Minibinder variants against a DSBA-like thioredoxin domain-containing protein

The target is a DSBA-like thioredoxin domain-containing protein from Betaproteobacteria.

Target sequence: MLHLLFDPLCGWCYGAAPALAALKAHTNLKWQLHPTGLFSHPQTMNAEMANYFWSNDQRIAQMTGQEFSQAYKNHILADLNTPFDSSASTLAYYLISQAVPEQTIDVLHRVQQLRYAKGTQDTVAFLELATEFGLDAEQFAKDFAAGWPKELHAITQKAQALMQDNGLRGVPTLLLQLPLSPASGENQVHKKQGRFSYGGDQFTVVPSALMYQDPQDLIDFVAKQ

Starting binder sequence: SKKKQELLQQFKNFYDVQLAHIGPFAEEEDIADDDDEGEKLYQQFKSIMAKKYKELIEAIKKL

Here is the predicted structure of the unmutated complex.
Amino acid sequence: MLHLLFDPLCGWCYGAAPALAALKAHTNLKWQLHPTGLFSHPQTMNAEMANYFWSNDQRIAQMTGQEFSQAYKNHILADLNTPFDSSASTLAYYLISQAVPEQTIDVLHRVQQLRYAKGTQDTVAFLELATEFGLDAEQFAKDFAAGWPKELHAITQKAQALMQDNGLRGVPTLLLQLPLSPASGENQVHKKQGRFSYGGDQFTVVPSALMYQDPQDLIDFVAKQ
Amino acid sequence: SKKKQELLQQFKNFYDVQLAHIGPFAEEEDIADDDDEGEKLYQQFKSIMAKKYKELIEAIKKL
């Protein structure tokens, strides 16, 4: 099983989308996507932060070919009155993915494209996206307006605890869960091999660089585990 | 204090956002010697964090 730890406002998570799509197409492994909530807190924007974000986004575009549009620059980054906060996009991802659990990678990528390609973070855009995945518009609007359910809070807290307990530094993080094995080591022992044990399961940390180069390298790495 | 803990958590949350934008170049040693753009971006990160740290210290002093 493959595990992706992510945040919808992480540019490097969006940069990983082509490699992750290629991996999905070339493996029988199941996926679980884990919203971390790392950026689900309002932070005031300023011109220095917006320039810093754009400069890093241009580096991602050069490495991956992913689009960071002028609409994104002009309508999202230049809007210094809207806080940087992944709470809304995380909720939209969650509500849509709960309804279409076999399409979670596609749901995430479409949520990311609203920000980075379309240059929008409007509730109307999330609603339209939900209907494209077959959700009822009126029910989605009600669920979205209600805010984060307790289940989403628990999911993000668990993802952050997993990261802290195993020394995982940020997002995206791609883990390969191995078949059932005896939990035998402390969390510190596995770091020298990029492996760790947690909750009776064994995990391999996929080197993050493999998400930003020829997707065949990521495919080959996962196949050799 | 509870207010000090809140300020420290807000700083941590801010740090996590700025760090994540560098991505796989989160440590200075992760930047190749000939990667001038990577070094420039890392210096921007340090500048932003230095300003935020000063704000944190001033806010704590007002407690």

Every structure and outcome here is a computed view of the interface, not a laboratory measurement.

1. With p.Pro24Glu introduced into the starting binder, predicted affinity falls sharply. The binder's loop residue Pro24 rests against target Trp12, whereas the glutamate variant cannot be placed reliably. Trading a rigid, nonpolar ring for a flexible charge may cost both packing and loop shape. The starting binder remains the template, the best design so far.

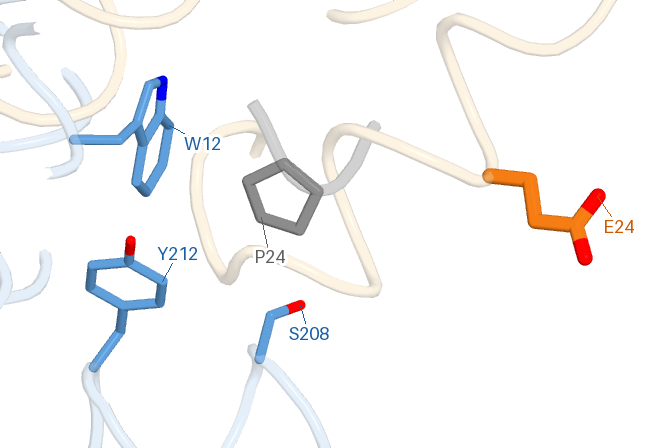
p.Pro24Glu laid onto the earlier pose, with the old side chain gray, the new one orange, and target Trp12, Ser208 and Tyr212 blue. In every panel, a dashed line is a polar contact in that particular model; a bond that most other predictions lack is treated as absent in the text.

2. As for p.Asp35Phe, the variant is predicted to bind far more loosely. Binder Asp35, in the loop, forms a salt bridge with target Arg59. Phenylalanine cannot supply that charge pairing, which may explain why no dependable binding mode emerges. The swap is dropped.

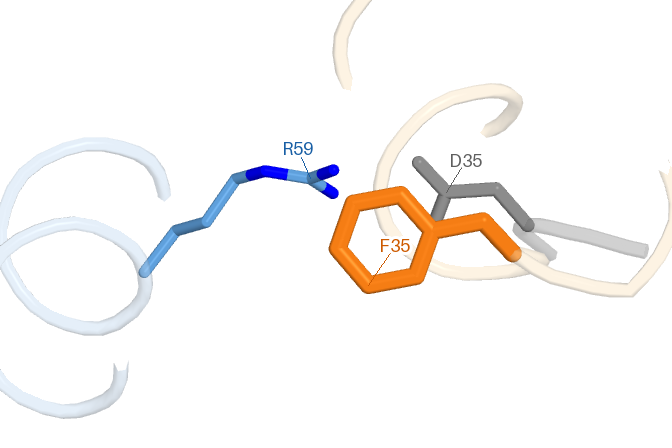
p.Asp35Phe laid onto the earlier pose, beside target Arg59.

3. With p.Leu19Arg in place, the modelled binder plausibly binds better, and it becomes the template. Both side chains only graze target Tyr52 from helix 1. Elsewhere, binder Pro24 gains target Ser208, while helix 1 gives up some contacts with target Gln43 and Tyr52. These shifts do not clearly explain the gain.

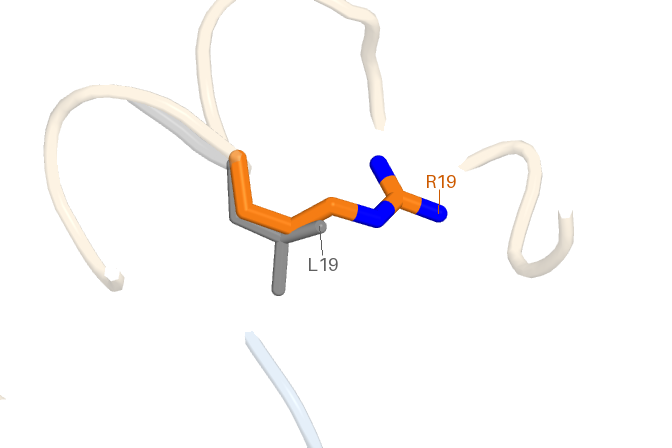
p.Leu19Arg, with no target residue near enough to draw.

4. The swap p.Phe25Pro flags a large predicted affinity loss. In the template, loop residue Phe25 lies against target Trp12, Met63 and Ala209. Proline instead meets target Arg169, Gly170 and Val171, and binder Glu27 loses its salt bridge to Arg169. Removing the aromatic ring and constraining the backbone probably displaces the loop. The template stands.

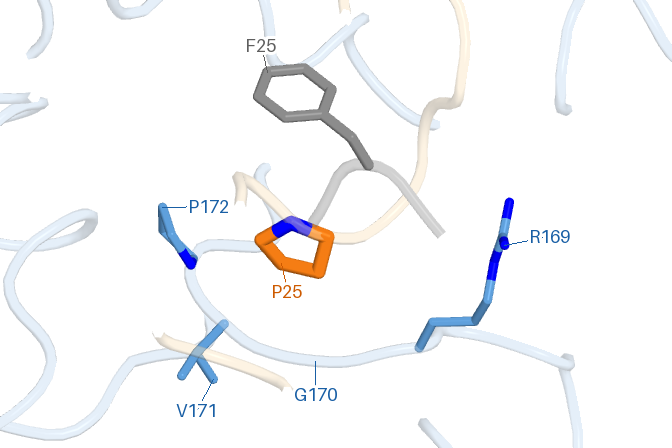
p.Phe25Pro with target Arg169, Gly170, Val171 and Pro172, the old binder laid onto the new pose.

5. Setting p.His21Ile and p.Gln44Val against the template gives the template a large advantage in predicted binding. In helix 1, Ile21 keeps histidine's backbone hydrogen bond to target Trp12 and its packing with Tyr52, Phe53 and Asn56, but misses Phe84. In helix 2, Val44 still touches target Tyr52, though binder Ser47 loses its hydrogen bond to target Glu48. Either branched side chain might fit poorly; neither is tested alone or kept.

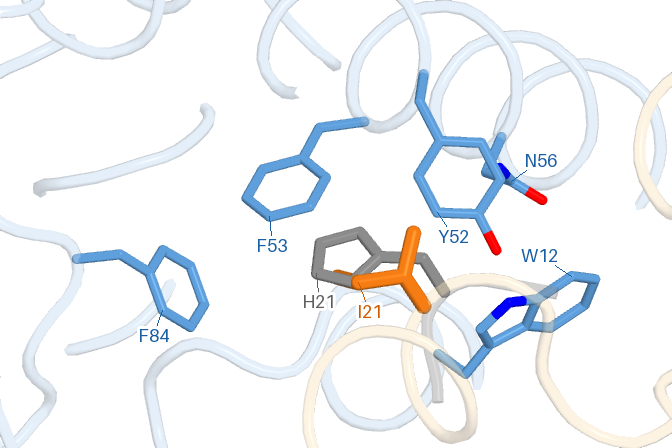
p.His21Ile among target Trp12, Tyr52, Phe53, Asn56 and Phe84.

6. Relative to the template, p.Ile22Leu makes the predicted interaction stronger and is carried forward. Both isomers contact target Tyr52 from helix 1, but with leucine, binder Asn13 and Val17 regain their contacts with target Gln43. Leucine branches farther from the backbone and generally suits helices better, so it may seat this one more comfortably.

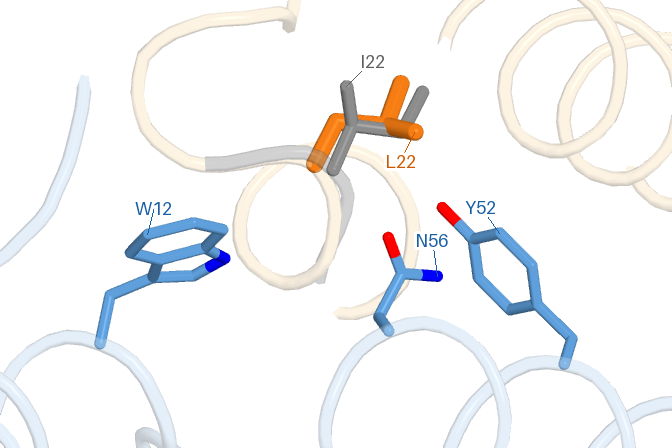
p.Ile22Leu with target Trp12, Tyr52 and Asn56.

7. With p.Val17Ser and p.Asp35Asn introduced, computed affinity falls. Binder Val17, in helix 1, nestles among target Phe39, Gln43, Phe53 and Phe84, whereas serine offers only a hydrogen bond to Gln43. In the loop, neutral Asn35 forfeits the salt bridge to target Arg59. Lost nonpolar packing, lost charge pairing or both could be responsible, and the pair is discarded.

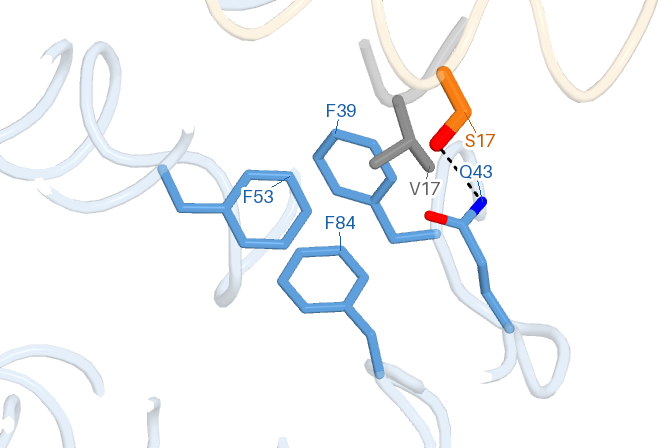
p.Val17Ser with target Phe39, Gln43, Phe53 and Phe84.

8. As for p.Gln44Met, the variant is expected to bind much like the template. Glutamine touches target Tyr52 from helix 2, and methionine also reaches target Asn51 and Ser55. The broader contact brings no clear benefit, so the template keeps Gln44.

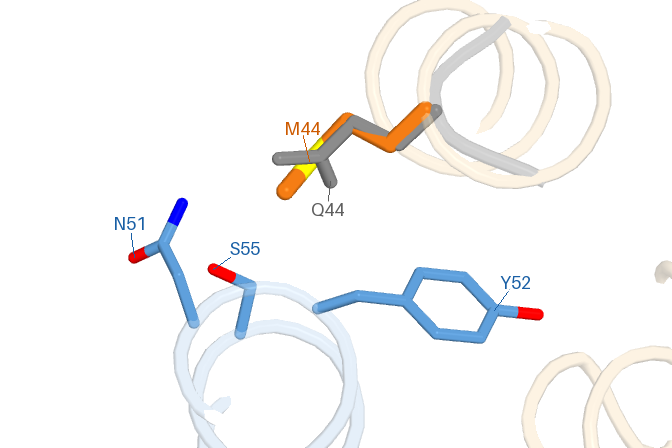
p.Gln44Met with target Asn51, Tyr52 and Ser55.

9. With p.Arg19Lys and p.Gln44Met in place, the modelled binder plausibly binds about the same. In the current template, Arg19 lies against target Arg169 despite their like charges. Lysine leaves that contact and only brushes target Tyr52, while Met44 meets target Asn51 and Tyr52. Either positive residue seems acceptable at position 19, and the template is unchanged.

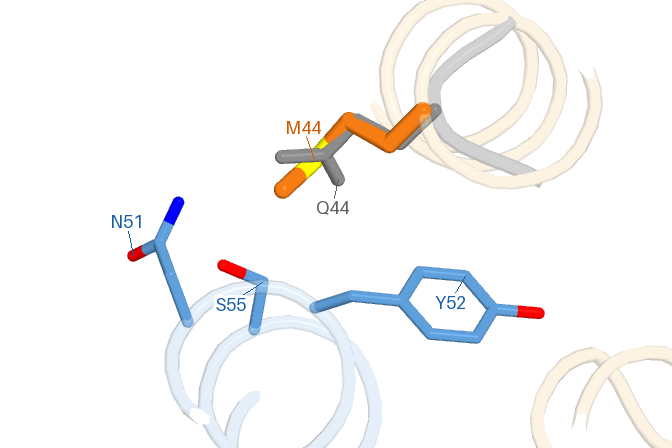
p.Gln44Met in the paired variant, beside target Asn51, Tyr52 and Ser55.

10. The swap p.Phe25Tyr registers as roughly neutral for predicted affinity. Tyrosine keeps this loop position's contacts with target Trp12, Arg59 and Met63, suggesting that the shared ring does the work and the hydroxyl is merely tolerated. Phe25 stays.

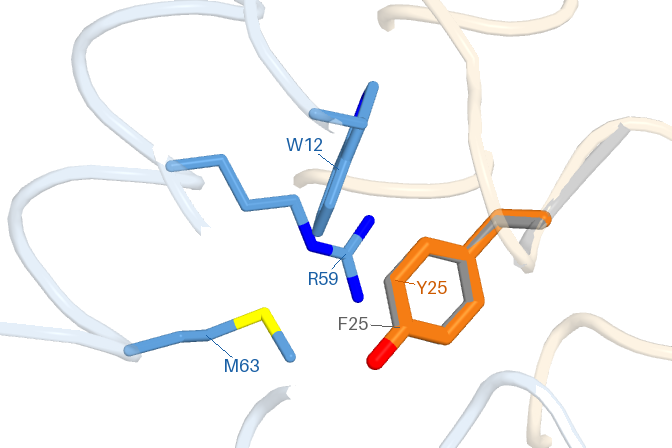
p.Phe25Tyr with target Trp12, Arg59 and Met63.

11. Setting p.Glu39Lys and p.Gln44Met against the template gives the variant the advantage in predicted binding, and both helix 2 swaps are carried forward. Met44 again spans target Asn51, Tyr52 and Ser55, while neither residue at binder position 39 makes lasting target contact. Since Met44 alone is about neutral, the charge reversal appears to matter, by itself or together with methionine. The contacts do not show how.

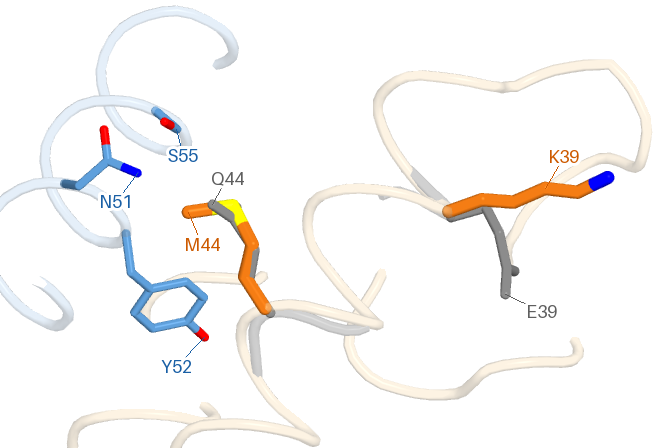
p.Gln44Met and p.Glu39Lys, with target Asn51, Tyr52 and Ser55.

12. Relative to the template, p.Phe25Trp makes the predicted interaction weaker. Tryptophan retains target Arg59 but loses Trp12 and Met63. With tyrosine tolerated and proline strongly disfavored, this loop site seems sized for a single aromatic ring. The template keeps phenylalanine.

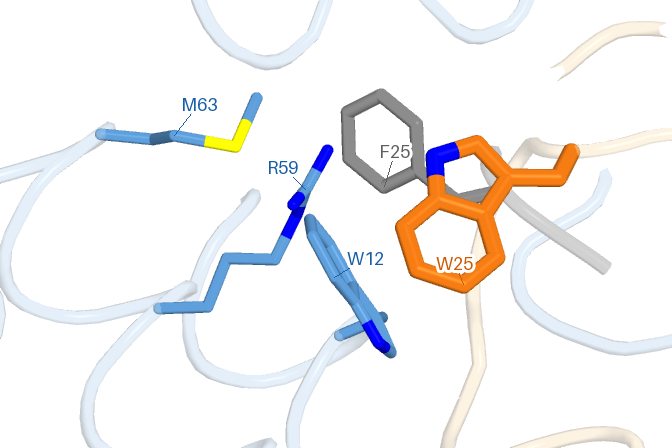
p.Phe25Trp with target Trp12, Arg59 and Met63.

13. With p.Leu22Ile introduced, predicted affinity falls. Position 22 still contacts target Tyr52, while binder Arg19 parts from target Arg169. The reversal agrees with variant 6 and supports a preference for leucine's shape in helix 1, so Leu22 stays.

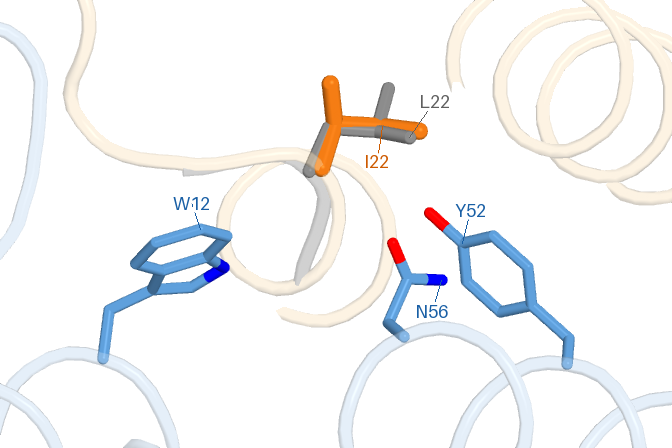
p.Leu22Ile with target Trp12, Tyr52 and Asn56.

14. As for p.Phe14Arg with p.Asp16Leu, both in helix 1, the variant is predicted to bind far more loosely. Arginine loses phenylalanine's packing against target Gln43 and Met49. Leu16 keeps target Leu38 and adds Met163, Gln164 and Gly170, while binder Val17 leaves target Phe53 and Phe84. The helix appears to shift off its aromatic patch, though neither swap can be blamed alone. Both are dropped.

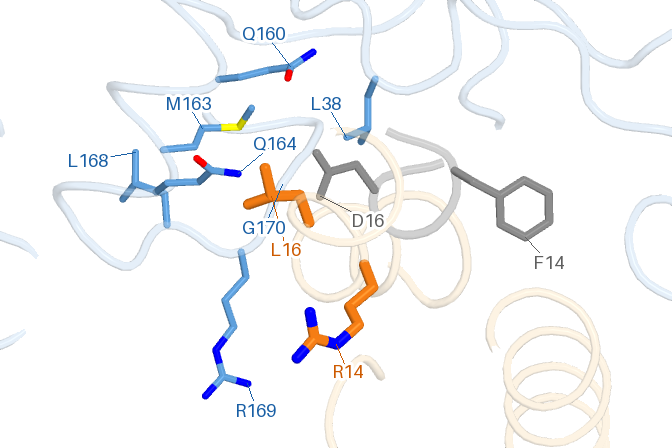
p.Asp16Leu and p.Phe14Arg with target residues including Leu38, Met163, Gln164 and Gly170, the old binder laid onto the new pose.

15. With p.Asp16Met and p.His21Trp in place, the modelled binder plausibly binds worse. In helix 1, Met16 only skims target Leu38, where aspartate sits snugly. Trp21 keeps histidine's partners and adds target Cys10, Gly11, Phe39 and a hydrogen bond to Asp57, but binder Leu22 loses target Tyr52. The larger ring may crowd the site, although its effect cannot be separated from methionine's. Neither swap is kept.

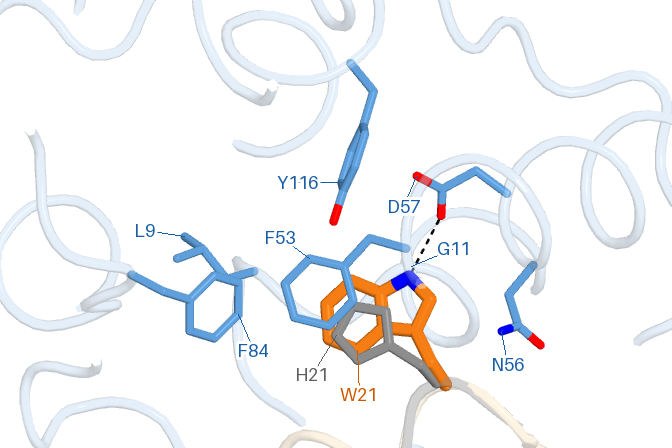
p.His21Trp with target residues including Gly11, Phe53, Asn56, Asp57 and Phe84.

The best design overall is variant 11, which carries p.Leu19Arg, p.Ile22Leu, p.Glu39Lys and p.Gln44Met. It is predicted to bind far better than the starting binder, through a confidently modelled interface.

Final binder sequence: SKKKQELLQQFKNFYDVQRAHLGPFAEEEDIADDDDEGKKLYQMFKSIMAKKYKELIEAIKKL

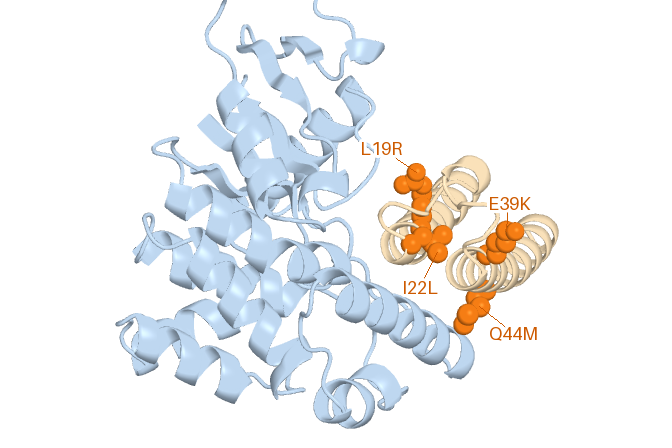
The final complex, with the target pale blue, the binder pale orange and side chains that differ from the start as orange spheres.

The predictions favor a binder that covers the target's aromatic surface with closely fitted side chains. In helix 1, that means Phe14 against target Met49, nonpolar Val17 among target Phe39, Phe53 and Phe84, His21 reaching the same patch, and leucine rather than isoleucine at 22 beside target Tyr52. In the loop, they favor Pro24 and phenylalanine or tyrosine at 25 against target Trp12, with acidic Glu27 and Asp35 facing target Arg169 and Arg59. Helix 2 adds nonpolar packing through Leu41, Phe45 and Ile48, and a salt bridge from Lys51 to target Glu48, although these positions are untested. A positive residue at binder position 19 is also favored, as is Lys39 alongside Met44, for reasons the contacts leave open.

The predictions disfavor glutamate at binder position 24, proline or tryptophan at 25, and phenylalanine at 35. Paired swaps also suggest caution at 14, 16, 17 and 21, even when a replacement touches more of the target.